# Design review: a nanobody against a LytTR family regulator

## The starting interface

The target is a LytTR family transcriptional regulator from the Terrabacteria group, possibly a single domain of it.

Target sequence: MNDIIILSKSGRFISVKTINGEYILSDPLYQVEQKLNPTWFVKISQSEIVNLKYVKKWSFEGGGTIKIELINGIKSYTSRRYTKAIREILKGGKPLK

The binder is a nanobody (VHH) of 118 residues.

Starting sequence: EVQLVESGGGLVQPGGSLRLSCAASGYTVSDYPMGWYRQAPGKGREFVAAIGLAGITRYADSVKGRFTISRDNSKNTVYLQMNSLRAEDTAVYYCAADGVTGTGLSYWGQGTQVTVSS

Predicted complex (target, then binder):
Amino acid sequence: MNDIIILSKSGRFISVKTINGEYILSDPLYQVEQKLNPTWFVKISQSEIVNLKYVKKWSFEGGGTIKIELINGIKSYTSRRYTKAIREILKGGKPLK
Amino acid sequence: EVQLVESGGGLVQPGGSLRLSCAASGYTVSDYPMGWYRQAPGKGREFVAAIGLAGITRYADSVKGRFTISRDNSKNTVYLQMNSLRAEDTAVYYCAADGVTGTGLSYWGQGTQVTVSS
Repeated sequence: MNDIIILSKSGRFISVKTINGEYILSDPLYQVEQKLNPTWFVKISQSEIVNLKYVKKWSFEGGGTIKIELINGIKSYTSRRYTKAIREILKGGKPLK
Repeated sequence: EVQLVESGGGLVQPGGSLRLSCAASGYTVSDYPMGWYRQAPGKGREFVAAIGLAGITRYADSVKGRFTISRDNSKNTVYLQMNSLRAEDTAVYYCAADGVTGTGLSYWGQGTQVTVSS
């Protein structure tokens, strides 16, 4: 689990991008979420869970979303419904700009 | 070679404060996630606090509001400021580097004892 960067739902499957490769899970996202360390893994939308420890930088976008840049060139965006919760978590950090 | 050395532990009365330091060598603290864990006698190791690559901090519920993790990149050191200490905070505290990029290895310090007793 320490190697996971992002989990993304794609149709019936979950794409798991890790430091060392990609994997596919067939479990529902909510069941996978229950097994993740809640200290670092947070939902940023209904379809994506990110590992906050691997966030390199983030920026506020127009329209009330946040762009999140992770290691290994991975980029993702919060959905509007999740942006407020993510903004509160990010207040504890220092954005790069 | 990576080395993490904790210091700052000791005996303190309830309600007191301590500041733990984790000095790193062979390892740049700003490039990797860092954390503090603790282990009380006869119990498993539990998460206390962590700081991510972008400086995002996370805390166990039991310490939130009382403990603060921070990083001083110029001294290559991670700190844990512990305020309002309680008897249940008594433990050996370990600094950890979580996930060296490209290796997947975790590194731990030797631990420093914190004892909260009247």

All structures and changes in binding described here come from computation, not experiment. Residues are numbered sequentially along each chain, without an antibody numbering scheme.

The starting design engages the target mainly through CDR2. Binder Leu53 and Ala54 form backbone hydrogen bonds with target Lys53 and Val55, respectively, while binder Ile56 rests against the hydrophobic target residues Leu52, Val55 and Leu90. Binder Arg58 hydrogen-bonds to the backbone of target Thr39 and lies against target Trp40 and Leu52. Around them, the binder's Ala50 meets target Trp40, and its framework Phe47 meets target Thr39. Target Lys53 touches Pro33 of CDR1 and forms a salt bridge with Asp98 of CDR3.

Each variant is built on the working design, the best so far, and compared with it.

## CDR2 between the target's Trp40 and its C-terminal tail

The first variant combines G52S in CDR2 with V100H in CDR3. Binder Gly52 only grazes target Trp40 and Lys53, and Val100 has no stable contact.

The variant is superior by the score and becomes the working design. Ser52 sits against target Trp40, as binder Pro33 now does, while His100 makes no lasting contact. The pose shifts: binder Leu53 leaves target Tyr54, and both original CDR2 backbone bonds are lost. A small side chain may fill space beside the indole ring that glycine leaves empty, though the two mutations cannot be credited separately.

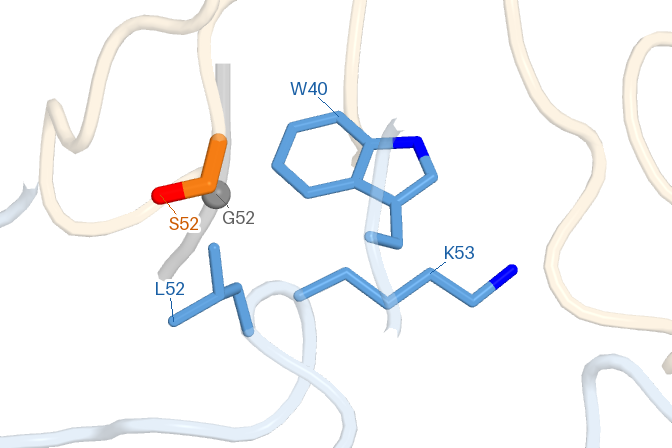
G52S beside target Trp40, Leu52 and Lys53, with the old side chain in gray, the new one in orange and target residues in blue. Only one of the repeated predictions is pictured each time, with dashes for its possible hydrogen bonds; the text follows the consensus of the predictions, so the two can differ.

Next come L53A and G55E. Binder Leu53 now lies against Leu96 in the target's tail, and Gly55 brushes target Gly92 and Gly93.

By the score this pair is far superior, and both mutations are carried forward. Ala53 keeps only a light touch on target Leu96, while Glu55 lies against target Lys94. An acidic side chain plausibly suits a lysine neighbor, although no salt bridge is seen, and trimming the leucine may give the loop room. Either could account for the gain.

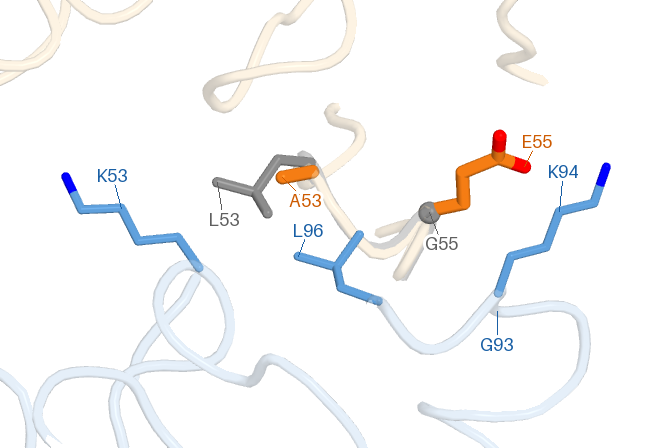
G55E and L53A near target Lys53, Gly93, Lys94 and Leu96.

A54I and E55M both add hydrophobic character. Binder Ala54 now nestles against target Trp58 and Leu96 and shares a backbone hydrogen bond with Lys94, the residue Glu55 touches.

The result is far inferior by the score. Ile54 lies against target Val55 and Lys56 instead, Met55 only skims target Gly93, and binder Ile56 loses contact with target Trp58. The branched isoleucine may not fit where alanine does, and the negative charge is gone as well.

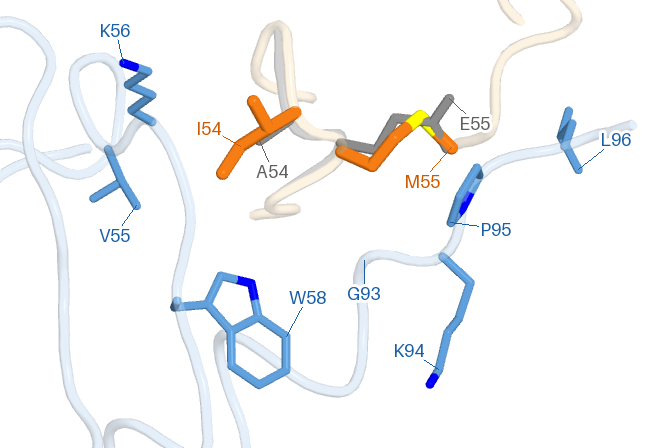
A54I and E55M among target Val55, Lys56, Trp58, Lys94 and Leu96.

E55R reverses the charge facing target Lys94. It comes with G104L in CDR3, where the glycine faintly touches target Asn2.

The score rates this variant inferior. Leu104 makes firmer contact with target Asn2, but Arg55 finds no steady partner and binder Ala54 loses target Leu96. Repulsion between arginine and the target's lysine is a reasonable explanation, though the leucine may contribute.

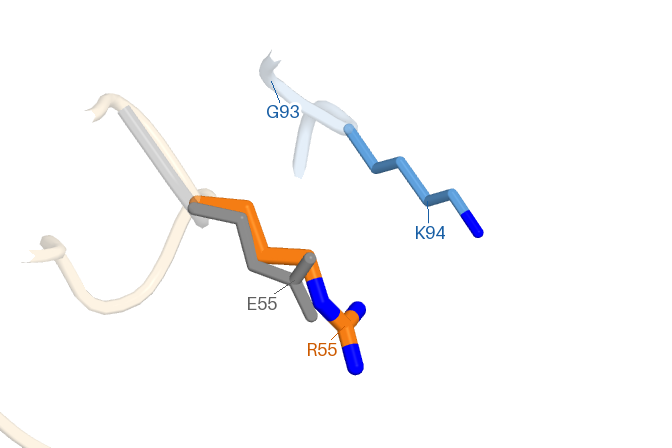
E55R beside target Gly93 and Lys94.

S52T adds one methyl group to the binder serine that rests on target Trp40.

This small change is far inferior by the score. Thr52 still touches the tryptophan, but binder Ala54 loses target Leu96 and binder Ile56 loses target Leu52. The branch probably nudges the rest of CDR2 out of place.

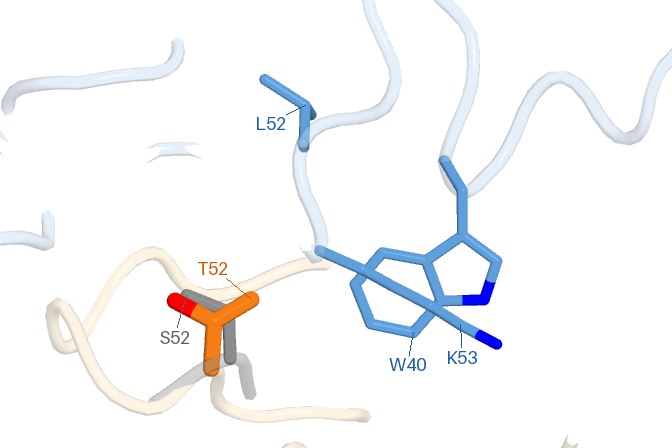
S52T next to target Trp40, Leu52 and Lys53.

A54G removes the binder methyl group lying against target Trp58 and Leu96. It is paired with T103S, at a CDR3 threonine that just reaches target Asn2.

The variant scores as far inferior, and its placement on the target is too uncertain to read contacts from. Glycine would give up packing and make the loop more flexible, which seems a likelier cause than the peripheral serine.

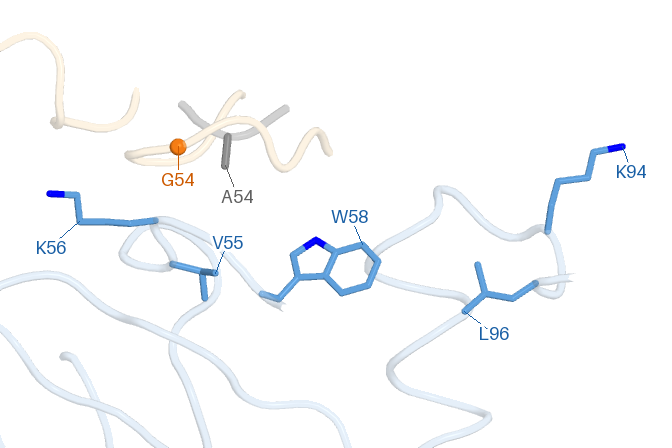
A54G with target Val55, Lys56, Trp58, Lys94 and Leu96.

I51V and S52A each trim a binder side chain near target Trp40, which Ile51 grazes and Ser52 rests on.

Together they are far inferior by the score. Val51 still grazes Trp40, and Ala52 touches both it and target Lys53. Farther along, binder Ala54 trades target Trp58 and Leu96 for Val55, and binder Ile56 also loses Trp58. The serine hydroxyl or the bulk of Ile51 may help hold the loop's shape.

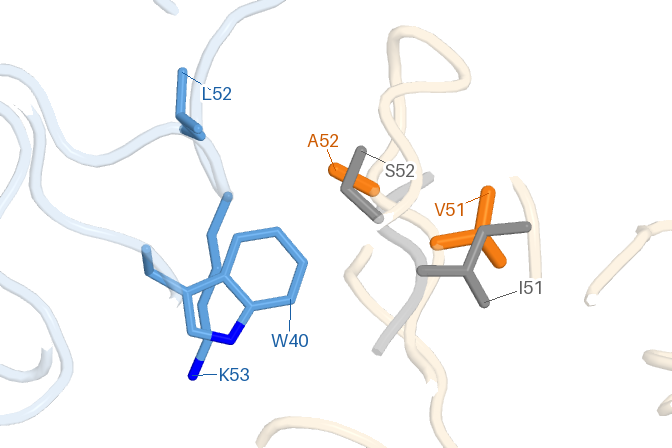
S52A and I51V near target Trp40, Leu52 and Lys53.

## The hydrophobic patch and the base of CDR2

A54S and I56Q put polar groups at two nonpolar binder positions. Ala54 touches target Trp58 and Leu96, while Ile56 covers target Leu52, Val55, Trp58 and Leu90.

On the score the variant is far inferior, and no reliable binding mode emerges. Burying a hydroxyl and an amide against this patch would probably cost hydration without supplying hydrogen bonds in return.

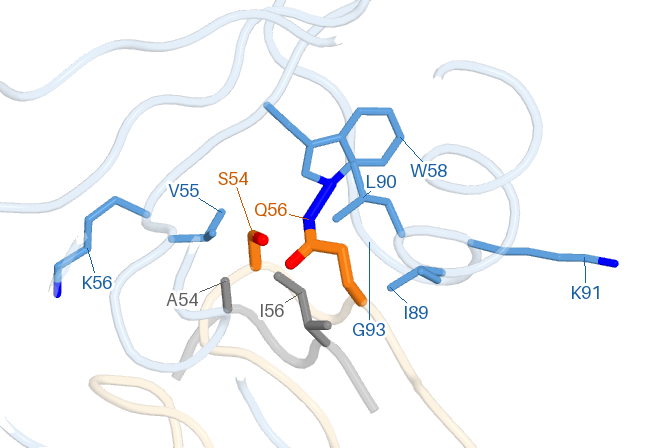
I56Q and A54S near target Val55, Trp58, Ile89 and Leu90.

A53F enlarges the binder alanine that brushes target Leu96, and I56D places a charge where the isoleucine covers the hydrophobic patch.

This combination is far inferior by the score, with no dependable pose. A carboxylate among hydrocarbon side chains is likely to be costly, and the phenyl ring may add crowding.

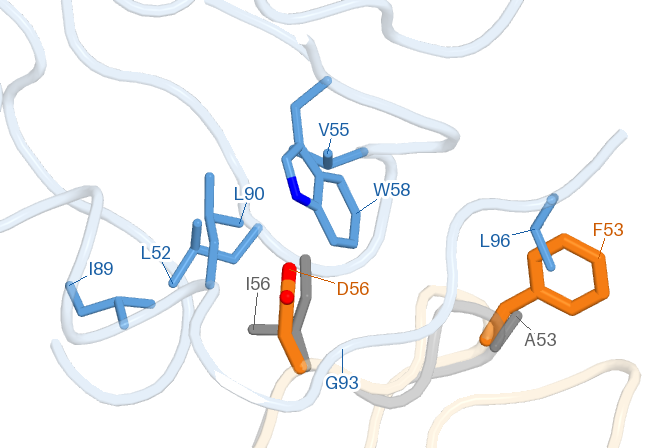
I56D and A53F, laid onto the working design's pose, with target Leu52, Val55, Trp58, Leu90 and Leu96.

I51Y changes only binder Ile51, whose contact with target Trp40 is marginal.

The score places it far below the working design, and the model cannot settle on a pose. So slight a contact does not explain the result. This position usually faces into the nanobody's core, so tyrosine may distort the base of CDR2.

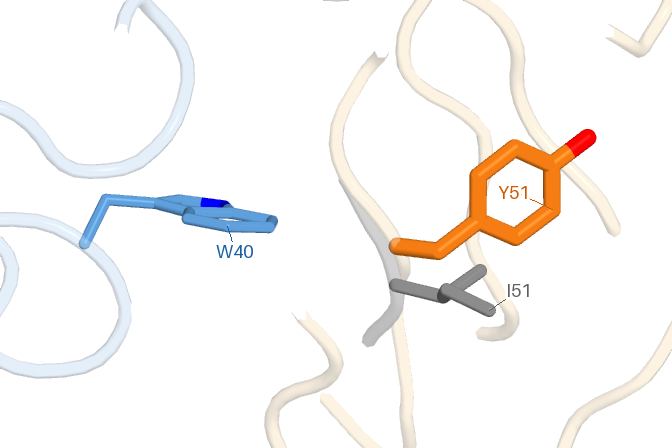
I51Y with target Trp40.

S52F replaces the binder serine on target Trp40 with an aromatic ring.

It proves far inferior by the score. Phe52 reaches target Trp40, Leu52 and Lys53, and the pose shifts. Binder Thr57 gains a hydrogen bond to the backbone of target Gly92, while binder Asp98 and Thr103 pick up target Trp40 and Phe41, respectively. However, binder Ala50 loses Trp40, and Ala54 loses target Trp58 and its backbone bond to Lys94. The ring appears to win new contacts by dislodging more useful ones.

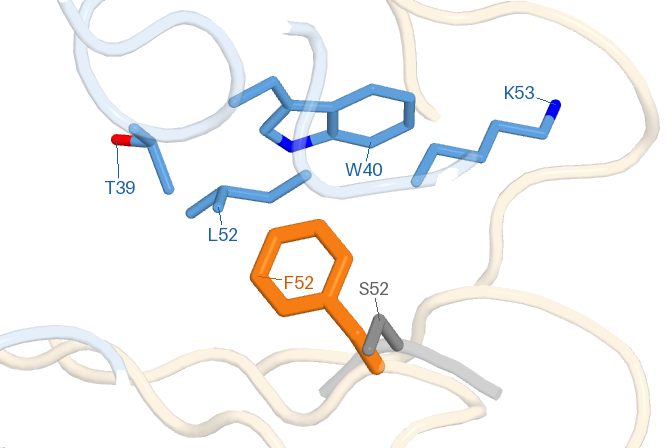
S52F among target Thr39, Trp40, Leu52 and Lys53.

## CDR3 and the contacts along CDR2

L105P alters a CDR3 leucine that has no steady contact with the target.

The variant is superior by the score and takes over as the working design. Pro105 makes no stable contact either, but binder His100 now lies against target Tyr54 and hydrogen-bonds to it. Proline restricts the backbone, so it may hold CDR3 in a shape that presents the histidine to the tyrosine.

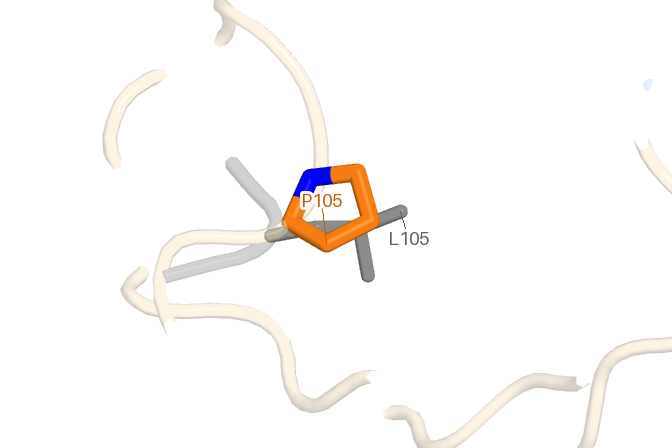
L105P, with no target residue close enough to be drawn.

R58Y replaces the binder arginine that hydrogen-bonds to the backbone of target Pro38 and Thr39 and lies along Thr39, Trp40 and Leu52.

The outcome is far inferior by the score, leaving no trustworthy pose. Tyrosine offers a packing surface, but probably cannot match the reach and multiple hydrogen-bond donors of arginine.

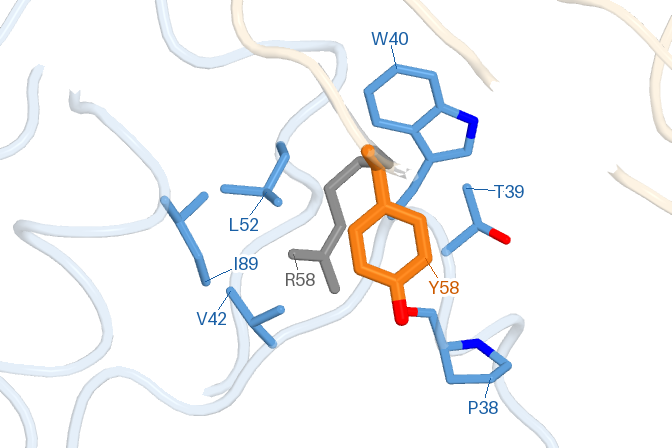
R58Y, laid onto the working design's pose, near target Pro38, Thr39, Trp40 and Leu52.

S52D puts a charge at the binder position touching target Trp40, while I56L reshapes the side chain on target Leu52, Val55, Trp58 and Leu90.

Judged by the score, the pair is far inferior, and its docking is uncertain. Aspartate may be poorly tolerated against the indole, or leucine may fit the patch badly. This variant cannot tell the two apart.

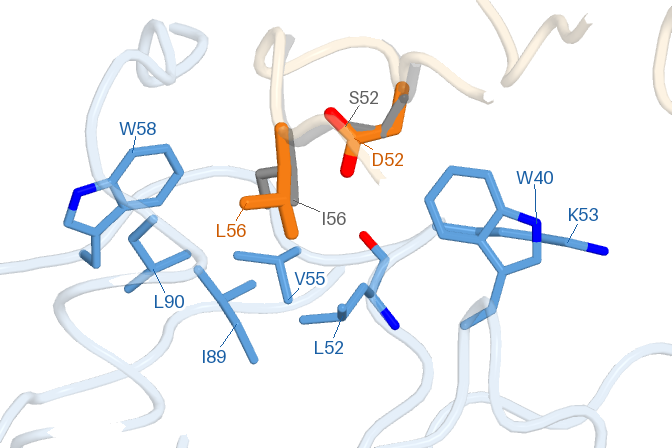
I56L and S52D, laid onto the working design's pose, with target Trp40, Leu52, Val55, Trp58 and Leu90.

I51V and S52A return, this time with Pro105 present. As before, binder Ile51 grazes target Trp40 and Ser52 rests on it.

The pair is again far inferior by the score. Both new residues keep those contacts, yet binder Ala54 loses target Trp58 and Leu96. The repeated loss supports the idea that this end of CDR2 positions the tip.

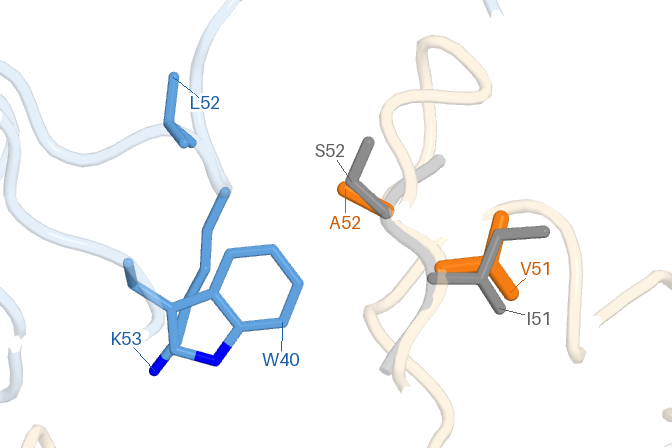
S52A and I51V beside target Trp40, Leu52 and Lys53.

E55Q neutralizes the binder glutamate on target Lys94, and T103L changes a CDR3 threonine that now lacks any steady contact.

The score marks this variant as far inferior. Gln55 touches target Gly93 and Lys94, while Leu103 only skims target Met1 and Asn2. Since the lysine contact survives, the missing charge may be what matters, though an exposed leucine could also be a burden.

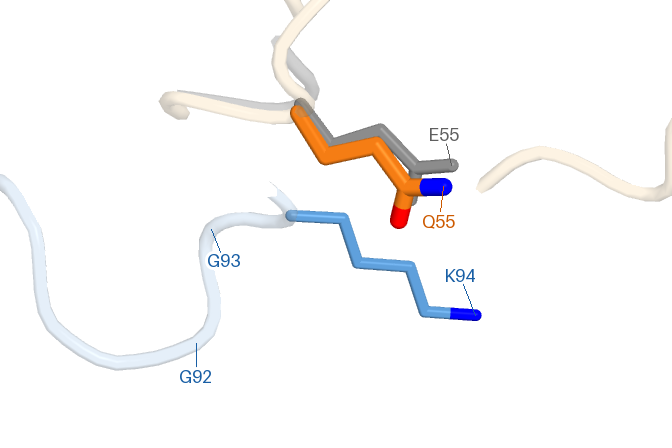
E55Q next to target Gly92, Gly93 and Lys94.

I56P substitutes proline for the binder isoleucine that spans the hydrophobic patch.

By the score it is far inferior, and no convincing pose is found. Proline has less reach, lacks a backbone NH and constrains the chain, so it probably disturbs both packing and loop shape.

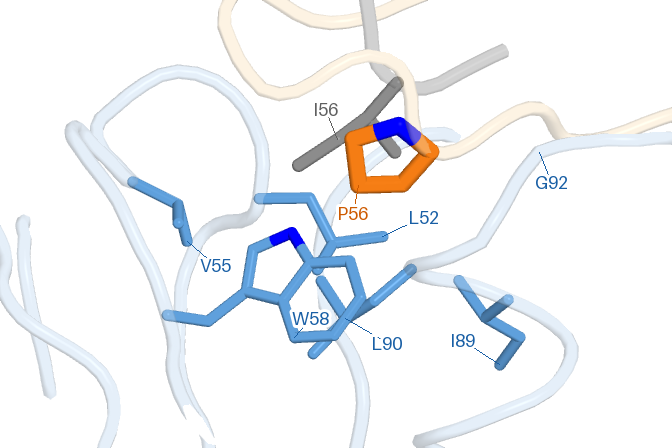
I56P with target Leu52, Val55, Trp58, Ile89 and Leu90.

A53Y places a large ring where binder Ala53 lightly touches target Leu96.

This variant comes out far inferior by the score. Tyr53 makes fuller contact with Leu96 and no other interaction is lost, so the contacts do not explain the drop. It does fit a preference for a small residue here, as the leucine and phenylalanine variants also suggest.

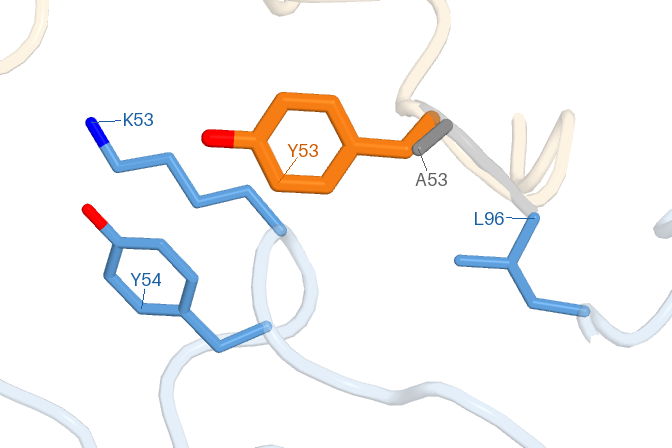
A53Y near target Lys53, Tyr54 and Leu96.

S52M lengthens the binder side chain on target Trp40, and E55Q removes the charge beside target Lys94.

The two together are far inferior by the score. Met52 reaches target Trp40, Leu52 and Lys53, while Gln55 only brushes target Gly93 and Lys94. The pose shifts, bringing binder Phe47 onto Trp40 in place of Pro33 and giving binder Gly102 a backbone bond to target Asp3. Binder Ala54 moves onto target Val55, losing Trp58 and its bond to Lys94. As with phenylalanine, bulk at binder position 52 seems to displace the loop, though the lost charge may share responsibility.

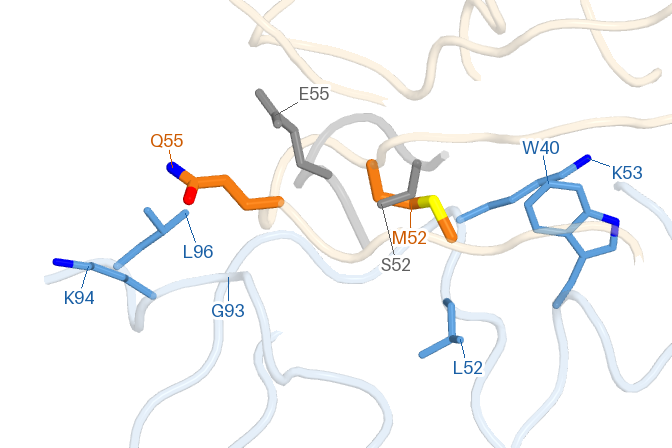
S52M and E55Q with target Trp40, Leu52, Lys53, Gly93 and Lys94.

## What the target wants from a binder

The best design overall carries G52S, L53A, G55E, V100H and L105P. It is far superior to the start by the score, and its interface is predicted with confidence.

Final sequence: EVQLVESGGGLVQPGGSLRLSCAASGYTVSDYPMGWYRQAPGKGREFVAAISAAEITRYADSVKGRFTISRDNSKNTVYLQMNSLRAEDTAVYYCAADGHTGTGPSYWGQGTQVTVSS

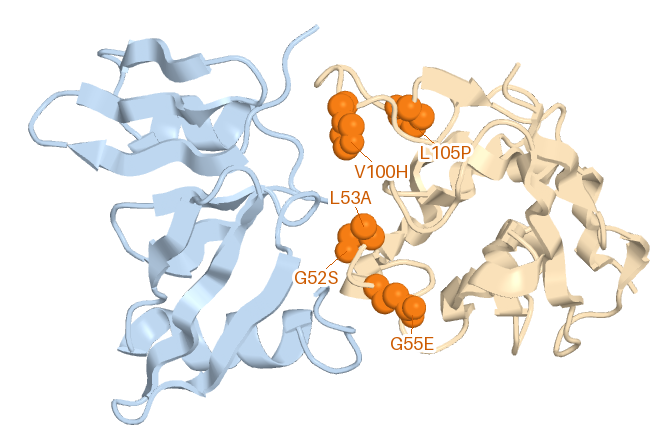
The whole final complex, with the target in pale blue, the binder in pale orange and the side chains that differ from the start as orange spheres.

The predictions favor a closely fitted CDR2. Binder Ile56 supplies a branched hydrophobic side chain for target Leu52, Val55, Trp58 and Leu90. Binder Arg58 supplies hydrogen-bond donors for the backbone of target Pro38 and Thr39. Target Trp40 is best met by serine at binder position 52, flanked by Ala50 and Pro33, with Ile51 retained and Phe47 on neighboring target Thr39.

At the loop tip, the models prefer alanine at binder positions 53 and 54, the latter touching target Trp58 and Leu96 and bonding to the Lys94 backbone. They also favor glutamate at binder position 55 beside that lysine, although it was only ever changed alongside another residue. In CDR3, Asp98 pairs with target Lys53 despite lying near the like-charged target Asp3, and His100 engages target Tyr54, apparently helped by Pro105.

The predictions argue against added bulk at binder positions 51 to 54, polar residues or proline at 56, loss of the negative charge at 55, and tyrosine at 58. Extra contacts are a poor guide here, especially when they pull binder Ala54 away from target Trp58 and the tail.